Designing a nanobody against the MCM-like protein MJ0961

The target, from the MCM-like protein MJ0961 of Methanocaldococcus jannaschii, has this sequence: RNEELIETLNELGRKKNIIDILSNYLISQIKGYELVKKAIFLQQIKGAFKFLPDGTPLRRDSHILLITDPGIGKSTMLRRIARLFPQNAYASVTTATGGGLTAIVTREATEIGDGWVVKPGVFVRANEGTACIDELTVDKNVMKYILEAMESQTIHVNKGGINVKLPARCAVLAACNPKRGRFDRNLTVIEQIDIPAPLLSRFDLIFPLMDKPNRKSDEEIAEHILNTHIETATKDYKILGAIDIDGITVDEKLLKYYIIYARSCAYIEENQDLYLGEFDETKLIMPYLTDKAKKMIKKYYLEMRKLGEGDNPIPITARQLEAIIRIAEMHAKARLSDKVEDVDAEVAISIIDDCLKQVAYD

The starting nanobody is: EVQLVESGGGVVQPGGSLRLSCAASGFTFSDYTLYWYRQAAGIERELIASIDQYGDTNYVKSVKGRFTISRDNSENTMYLQMNSLRAEDTGLYYCATDYYDFLTGTEYDYWGQGTLVTVSS

Predicted starting complex, target first:
Amino acid sequence: RNEELIETLNELGRKKNIIDILSNYLISQIKGYELVKKAIFLQQIKGAFKFLPDGTPLRRDSHILLITDPGIGKSTMLRRIARLFPQNAYASVTTATGGGLTAIVTREATEIGDGWVVKPGVFVRANEGTACIDELTVDKNVMKYILEAMESQTIHVNKGGINVKLPARCAVLAACNPKRGRFDRNLTVIEQIDIPAPLLSRFDLIFPLMDKPNRKSDEEIAEHILNTHIETATKDYKILGAIDIDGITVDEKLLKYYIIYARSCAYIEENQDLYLGEFDETKLIMPYLTDKAKKMIKKYYLEMRKLGEGDNPIPITARQLEAIIRIAEMHAKARLSDKVEDVDAEVAISIIDDCLKQVAYD
Amino acid sequence: EVQLVESGGGVVQPGGSLRLSCAASGFTFSDYTLYWYRQAAGIERELIASIDQYGDTNYVKSVKGRFTISRDNSENTMYLQMNSLRAEDTGLYYCATDYYDFLTGTEYDYWGQGTLVTVSS
Repeated sequence: RNEELIETLNELGRKKNIIDILSNYLISQIKGYELVKKAIFLQQIKGAFKFLPDGTPLRRDSHILLITDPGIGKSTMLRRIARLFPQNAYASVTTATGGGLTAIVTREATEIGDGWVVKPGVFVRANEGTACIDELTVDKNVMKYILEAMESQTIHVNKGGINVKLPARCAVLAACNPKRGRFDRNLTVIEQIDIPAPLLSRFDLIFPLMDKPNRKSDEEIAEHILNTHIETATKDYKILGAIDIDGITVDEKLLKYYIIYARSCAYIEENQDLYLGEFDETKLIMPYLTDKAKKMIKKYYLEMRKLGEGDNPIPITARQLEAIIRIAEMHAKARLSDKVEDVDAEVAISIIDDCLKQVAYD
Repeated sequence: EVQLVESGGGVVQPGGSLRLSCAASGFTFSDYTLYWYRQAAGIERELIASIDQYGDTNYVKSVKGRFTISRDNSENTMYLQMNSLRAEDTGLYYCATDYYDFLTGTEYDYWGQGTLVTVSS
């Protein structure tokens, strides 16, 4: 029952490599890209729930942009994440409207007259979840609405006597192709991004995913596909798509429970009531940043700022510093810890460093 | 500049049909909800049909089943197919749209000049 489930989740959380295993399980259709998969998995966990002294919540979502060659599977990945939870949502920018992303306000006839009706858009439907935004492109005049939603996490409607504030606290997982549809290896990644700088700056993580010919990788993909077909034909369908972790069978359901559990509580070993999917967030113990982790993050930030003064600029700003902190919090929560330790900082730095180096130098 | 121009009005016998058109320009047609209103003599304008940017429609009870609103985003044109017309449908028919900028809070209402429909024997 609940107690057995909680014991199982806690046991999973104590395994050293659990985050690597679960991130690969979550996005099993794509081989490689372990840091990208980890980042997307951590995004589903969310950062620590914190407030400013005036009661204003601090942003705990990190935003991820995937810039991919065709055929990598970006749309499959985005739809996989969109279906993970009811609070996740999917939209393609090429078919979206400003209202479709934010809110549509329309007059409708009723038996006693007409009235204003508010229809929530993607960012509002994805409140407390992830908005998966596919085919992000400058050719559609909806960028300003995406910018505002990501910045304020609130959609204000003040029209026709309706004065409502719709929450849009969601993470964004976005995908697009390079300017010319495919990466040109003769150009840097940054030269091939066709996203305006204001919008691009809202993404904490930018991952280029290139379709590089690799005979070994192609063989591994083919073998994986062939083995899947063989296993489907010979195994009980009930255990298809599950993995074993030291005697624990992890399937889609247990993965979802783990994410909900990690998202809602960083530490539940004692007599706290926990109902999966139904939490009072004010009772949660969020991980705090230890001195060791703080020093590690500060050291990386200052070193990267200093490198930006020389001939090899790597532009890191306070926004990236905050992103490192959020990712470290996500990692601590994902291993069910009440502390952001040096191991969490190390992973967060690794992810950010990989993104910066690929975009700036590759 | 936003412009809405209605056409297709005329005189028709009870039980007859008319198709109204509304040609739009000056804005991104596909992004907005469109409306048909009618105004009989001595009466305030009445919302009779709406169609949103996803194609979802709404009708006042008196025309439901008889009138069909539609839009052609490639032609920037909205239509109202009016069937089984009655004397009480006589009036001036307006197309309209409204604009709301969520970033600035700016509102605008745009109206056409109207097209007259007369249902008489």

The site centers on two target strands, A103 to A109 and T154 to K159, with K119, a loop around T97 and a helix bearing Y145 and E148 nearby. The nanobody's CDR1, CDR2 and framework meet the first strand, while CDR3 reaches the second strand and the helix. Numbering is sequential along each chain.

All structures and binding effects here come from computation, and none has been measured. Each candidate is built from and compared with the reference, the best design so far.

Binder Y100, in CDR3, lies against target N158 and K159 and hydrogen bonds to the N158 backbone. What does Y100D do? It is predicted to be severely damaging, and the starting design remains the reference. The candidate has no reliable placement on the target. An acid might seem to suit the nearby lysine, but it probably cannot replace the broad surface of an aromatic ring.

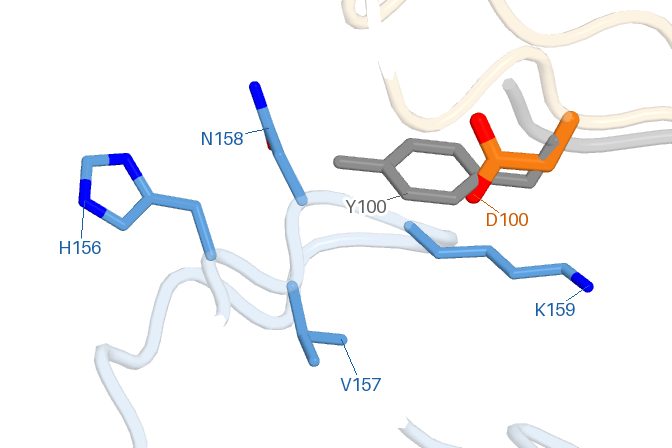
Y100D near target H156 to K159, with the old side chain gray, the new one orange and target residues blue. These views use one predicted model apiece and draw its polar contacts as dashes; only those that persist from model to model count as bonds in the text.

Binder T33 touches target T106, while binder Q53 hydrogen bonds to target T97 and rests on I104. What comes of T33Q with Q53T? The pair scores slightly above the reference and replaces it. Q33 adds contact with target I104 and a hydrogen bond to the V105 backbone, whereas T53 only grazes its old partners. Longer reach at 33 may offset the loss at 53, though the two effects are not separated.

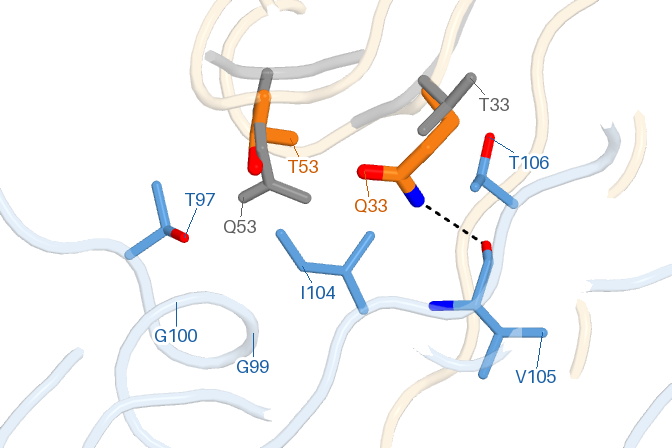
T33Q and Q53T near target T97, I104, V105 and T106.

Binder E107 sits against target K159. Does removing its charge with E107Q matter? The substitution is predicted to be deleterious and is dropped. Glutamine still touches K159, which suggests that attraction to the lysine's positive charge matters beyond contact alone.

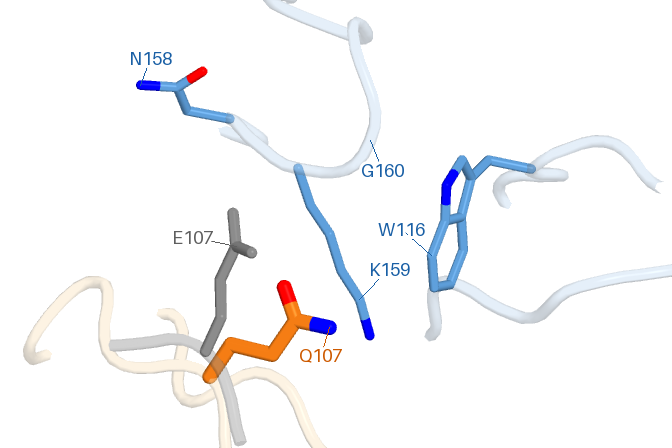
E107Q near target W116, N158 and K159.

Binder Y32 has no steady partner, while its neighbor Q33 meets target I104 to T106. How do Y32H and Q33T fare together? They are predicted to be neutral, and the reference stands. H32 makes no lasting contact and T33 keeps only target T106, so the glutamine's backbone hydrogen bond appears to be worth little.

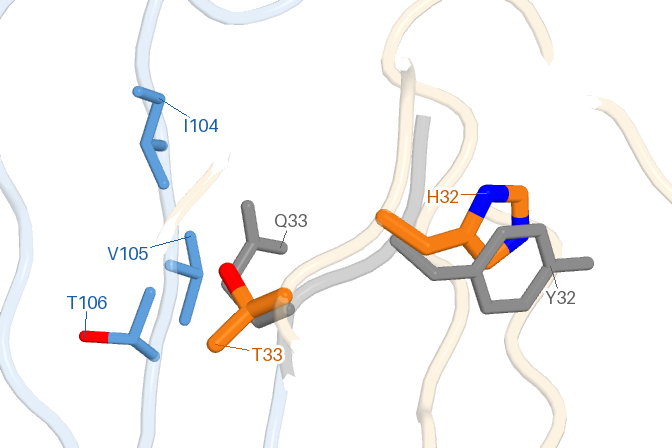
Q33T and Y32H with target I104, V105 and T106.

What if Q33T, at that same strand, comes with Y110S, at a CDR3 position lacking steady target contact? This candidate is inferior by the score and is set aside. T33 again touches only target T106, and S110 finds no partner. Since the previous candidate tolerates Q33T, suspicion falls on Y110S, perhaps through loop shape, but the contacts do not explain the drop.

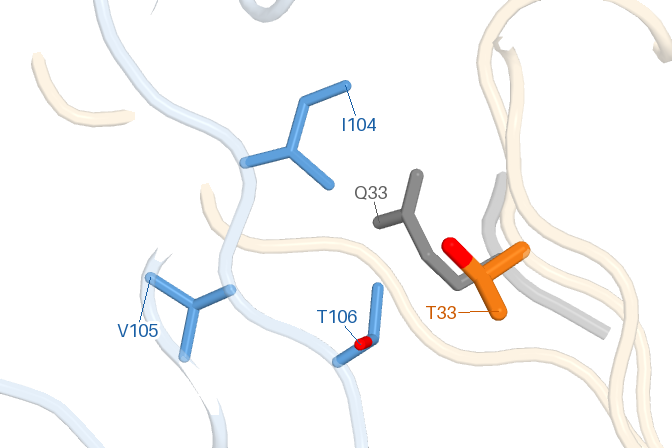
Q33T beside target I104, V105 and T106.

Binder F102 nestles among target A103, V105, I155 and V157, and binder E107 still meets K159. Can F102I and E107Y take their places? The pair scores far below the reference, which is kept. No dependable pose emerges. Isoleucine may fill the hydrophobic patch poorly, and tyrosine removes the charge beside the lysine, so either or both could be responsible.

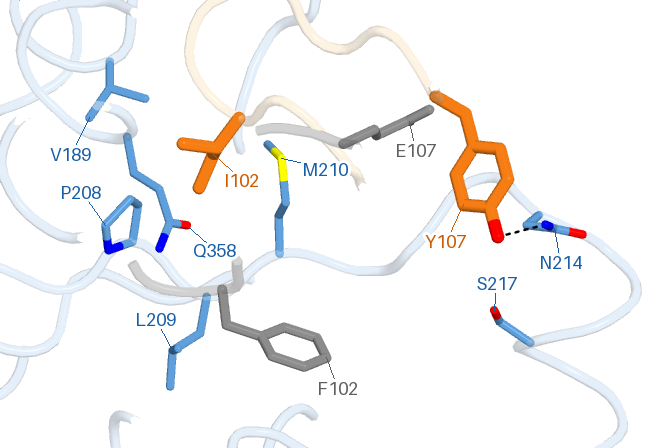
F102I and E107Y, with the old binder overlaid on the new pose, near target V189, P208, L209 and M210.

Binder S30 only brushes target T97, and the binder's own T106 and Y110 have no steady partners. What follows from S30R, T106S and Y110H? The set is predicted to be beneficial and becomes the reference. R30 forms a salt bridge with target D139 and a hydrogen bond to the A96 backbone, while S106 and H110 make no lasting contact. The long, positive arginine is the likeliest contributor, although it is never tested alone.

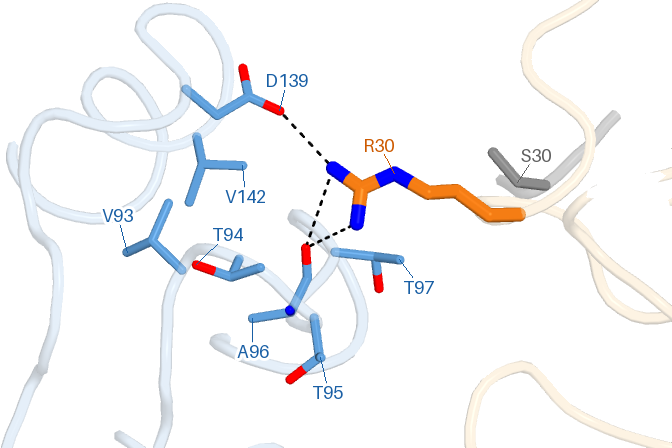
S30R near target A96, T97 and D139.

Binder Q33 lies along target I104 to T106, while binder T97 and S106 lack steady contacts. Where do Q33T, T97K and S106T lead? They are predicted to be strongly deleterious and are discarded. The binder cannot be placed with confidence. Threonines at 33 and 106 both occur in earlier references, which points toward T97K. A long, charged side chain at the base of CDR3 may disturb the loop.

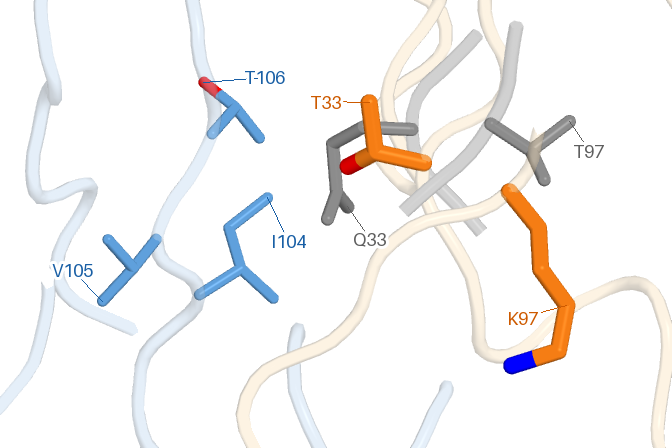
Q33T and T97K with target I104, V105 and T106.

In the current reference, binder Y99 hydrogen bonds to target Y145, binder F102 lies against target T102, Y145, E148 and I155, and Q33 keeps its strand contacts. How about Q33T, Y99H and F102W? The candidate scores below the reference and is not kept. W102 retains the ring's contacts and adds a hydrogen bond to target T102. However, H99 loses Y145 and merely grazes target K159, T33 touches only target T106, and binder R30, Y35 and S50 each lose a hydrogen bond. These losses plausibly outweigh anything tryptophan offers.

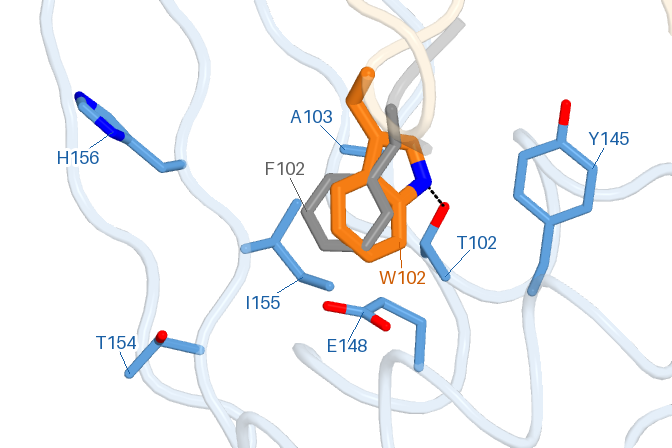
F102W among target T102, Y145, E148 and I155.

What happens when F102W, at that same patch, comes with Y32H, K61A, K64Q and D109E, all at positions without steady target contact? This combination is superior by the score and is carried forward as the reference. W102 again hydrogen bonds to target T102, as its ring NH allows, and binder D101 gains contact with target Y145. The other substituted residues still have no steady partners. Tryptophan is the visible change at the interface, but that does not establish it as the cause.

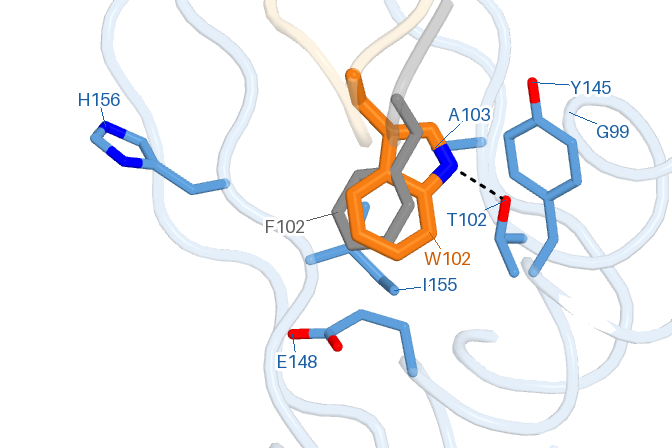
F102W with target T102, A103, Y145, E148 and I155.

Binder Y54 hydrogen bonds to the backbone of target G100 and leans on G100, I104 and K119. What is the effect of Y54L? It is predicted to be tolerated, with no clear change, so the reference keeps tyrosine. Leucine only skims G100, suggesting that the tyrosine's contacts contribute less than their appearance implies.

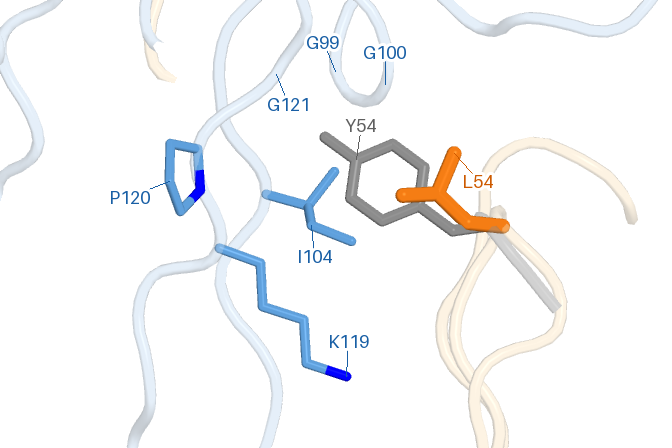
Y54L near target G100, I104 and K119.

Binder W102 hydrogen bonds to target T102 and touches Y145, E148 and I155, while binder A61 and Q64 have no steady partners. What does reverting them with A61K, Q64K and W102F do? The candidate scores about level with the reference, which stays. F102 covers the same residues without the hydrogen bond, so either ring seems adequate. The earlier gain may therefore owe something to Y32H or D109E, for reasons the contacts do not reveal.

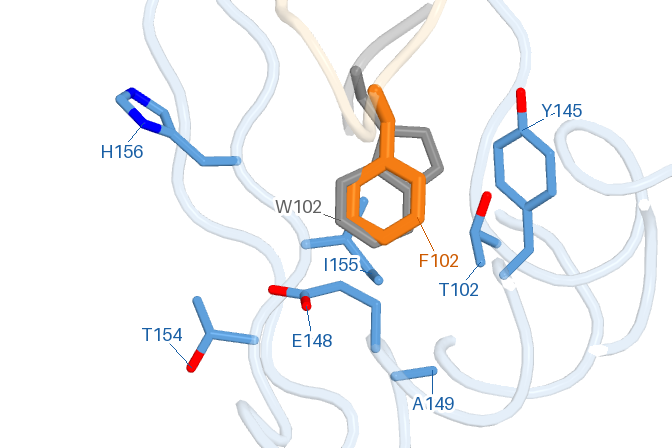
W102F among target T102, Y145, E148 and I155.

Binder Q33 now touches target T106 and bonds to the V105 backbone. What if Q33T accompanies the same framework reversions, A61K and Q64K? The result is predicted to be neutral, leaving the reference unchanged. T33 keeps target T106, K61 just reaches target E111, and K64 has no steady partner. None of these positions seems to care much which of its two residues it holds.

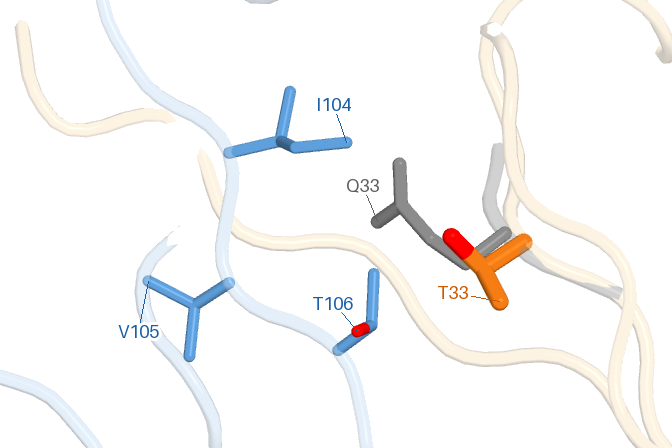
Q33T next to target I104, V105 and T106.

Binder Q33 bonds to target V105, binder Y35 bonds to target T106 and the R107 backbone, and binder Y100 spans target V105 and V157 to K159. How do Q33N, Y35E and Y100A turn out? They are far inferior by the score, and the reference holds. There is no trustworthy pose to inspect. Losing the ring at 100 could be enough, given Y100D, although the shorter residue at 33 and the acid at 35 may add to the damage.

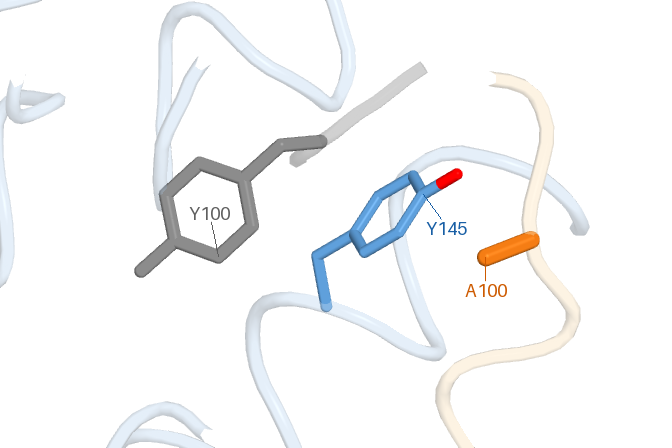
Y100A, with the old binder overlaid on the new pose, and target Y145.

The best design is thus the reference carrying S30R, Y32H, T33Q, Q53T, K61A, K64Q, F102W, T106S, D109E and Y110H. It scores far above the start, with moderate confidence in its predicted interface.

Its sequence is: EVQLVESGGGVVQPGGSLRLSCAASGFTFRDHQLYWYRQAAGIERELIASIDTYGDTNYVASVQGRFTISRDNSENTMYLQMNSLRAEDTGLYYCATDYYDWLTGSEYEHWGQGTLVTVSS

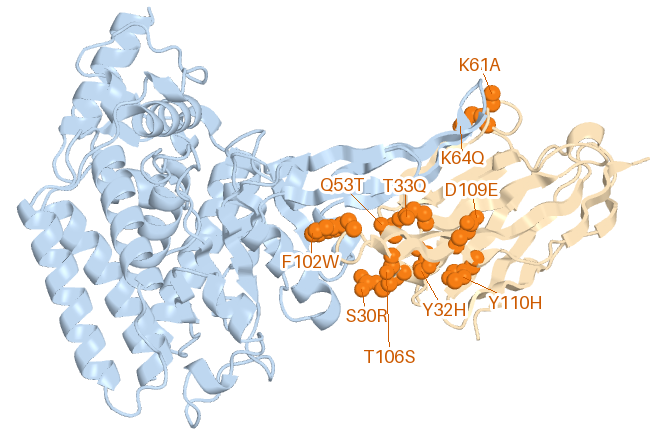
The final complex, with the target pale blue, the binder pale orange and side chains that differ from the start as orange spheres.

What does this target want from a binder? The predictions favor aromatic rings in CDR3, with tyrosine at 100 against target V157 to K159 and phenylalanine or tryptophan at 102 between target Y145 and I155. They also favor complementary charges, with glutamate at 107 facing target K159 and, less certainly, arginine at 30 facing target D139. Binder Y35, L47 and N58 line the target strand around R107, and binder D52 and D56 pair with target K119, though none of these is tested alone.

Binder positions 33, 54, 61 and 64 appear to allow some variation. The predictions argue against a small or acidic residue at 100 and against neutralizing 107. On the weaker evidence of combined substitutions, they also discourage lysine at 97, histidine at 99 and serine at 110.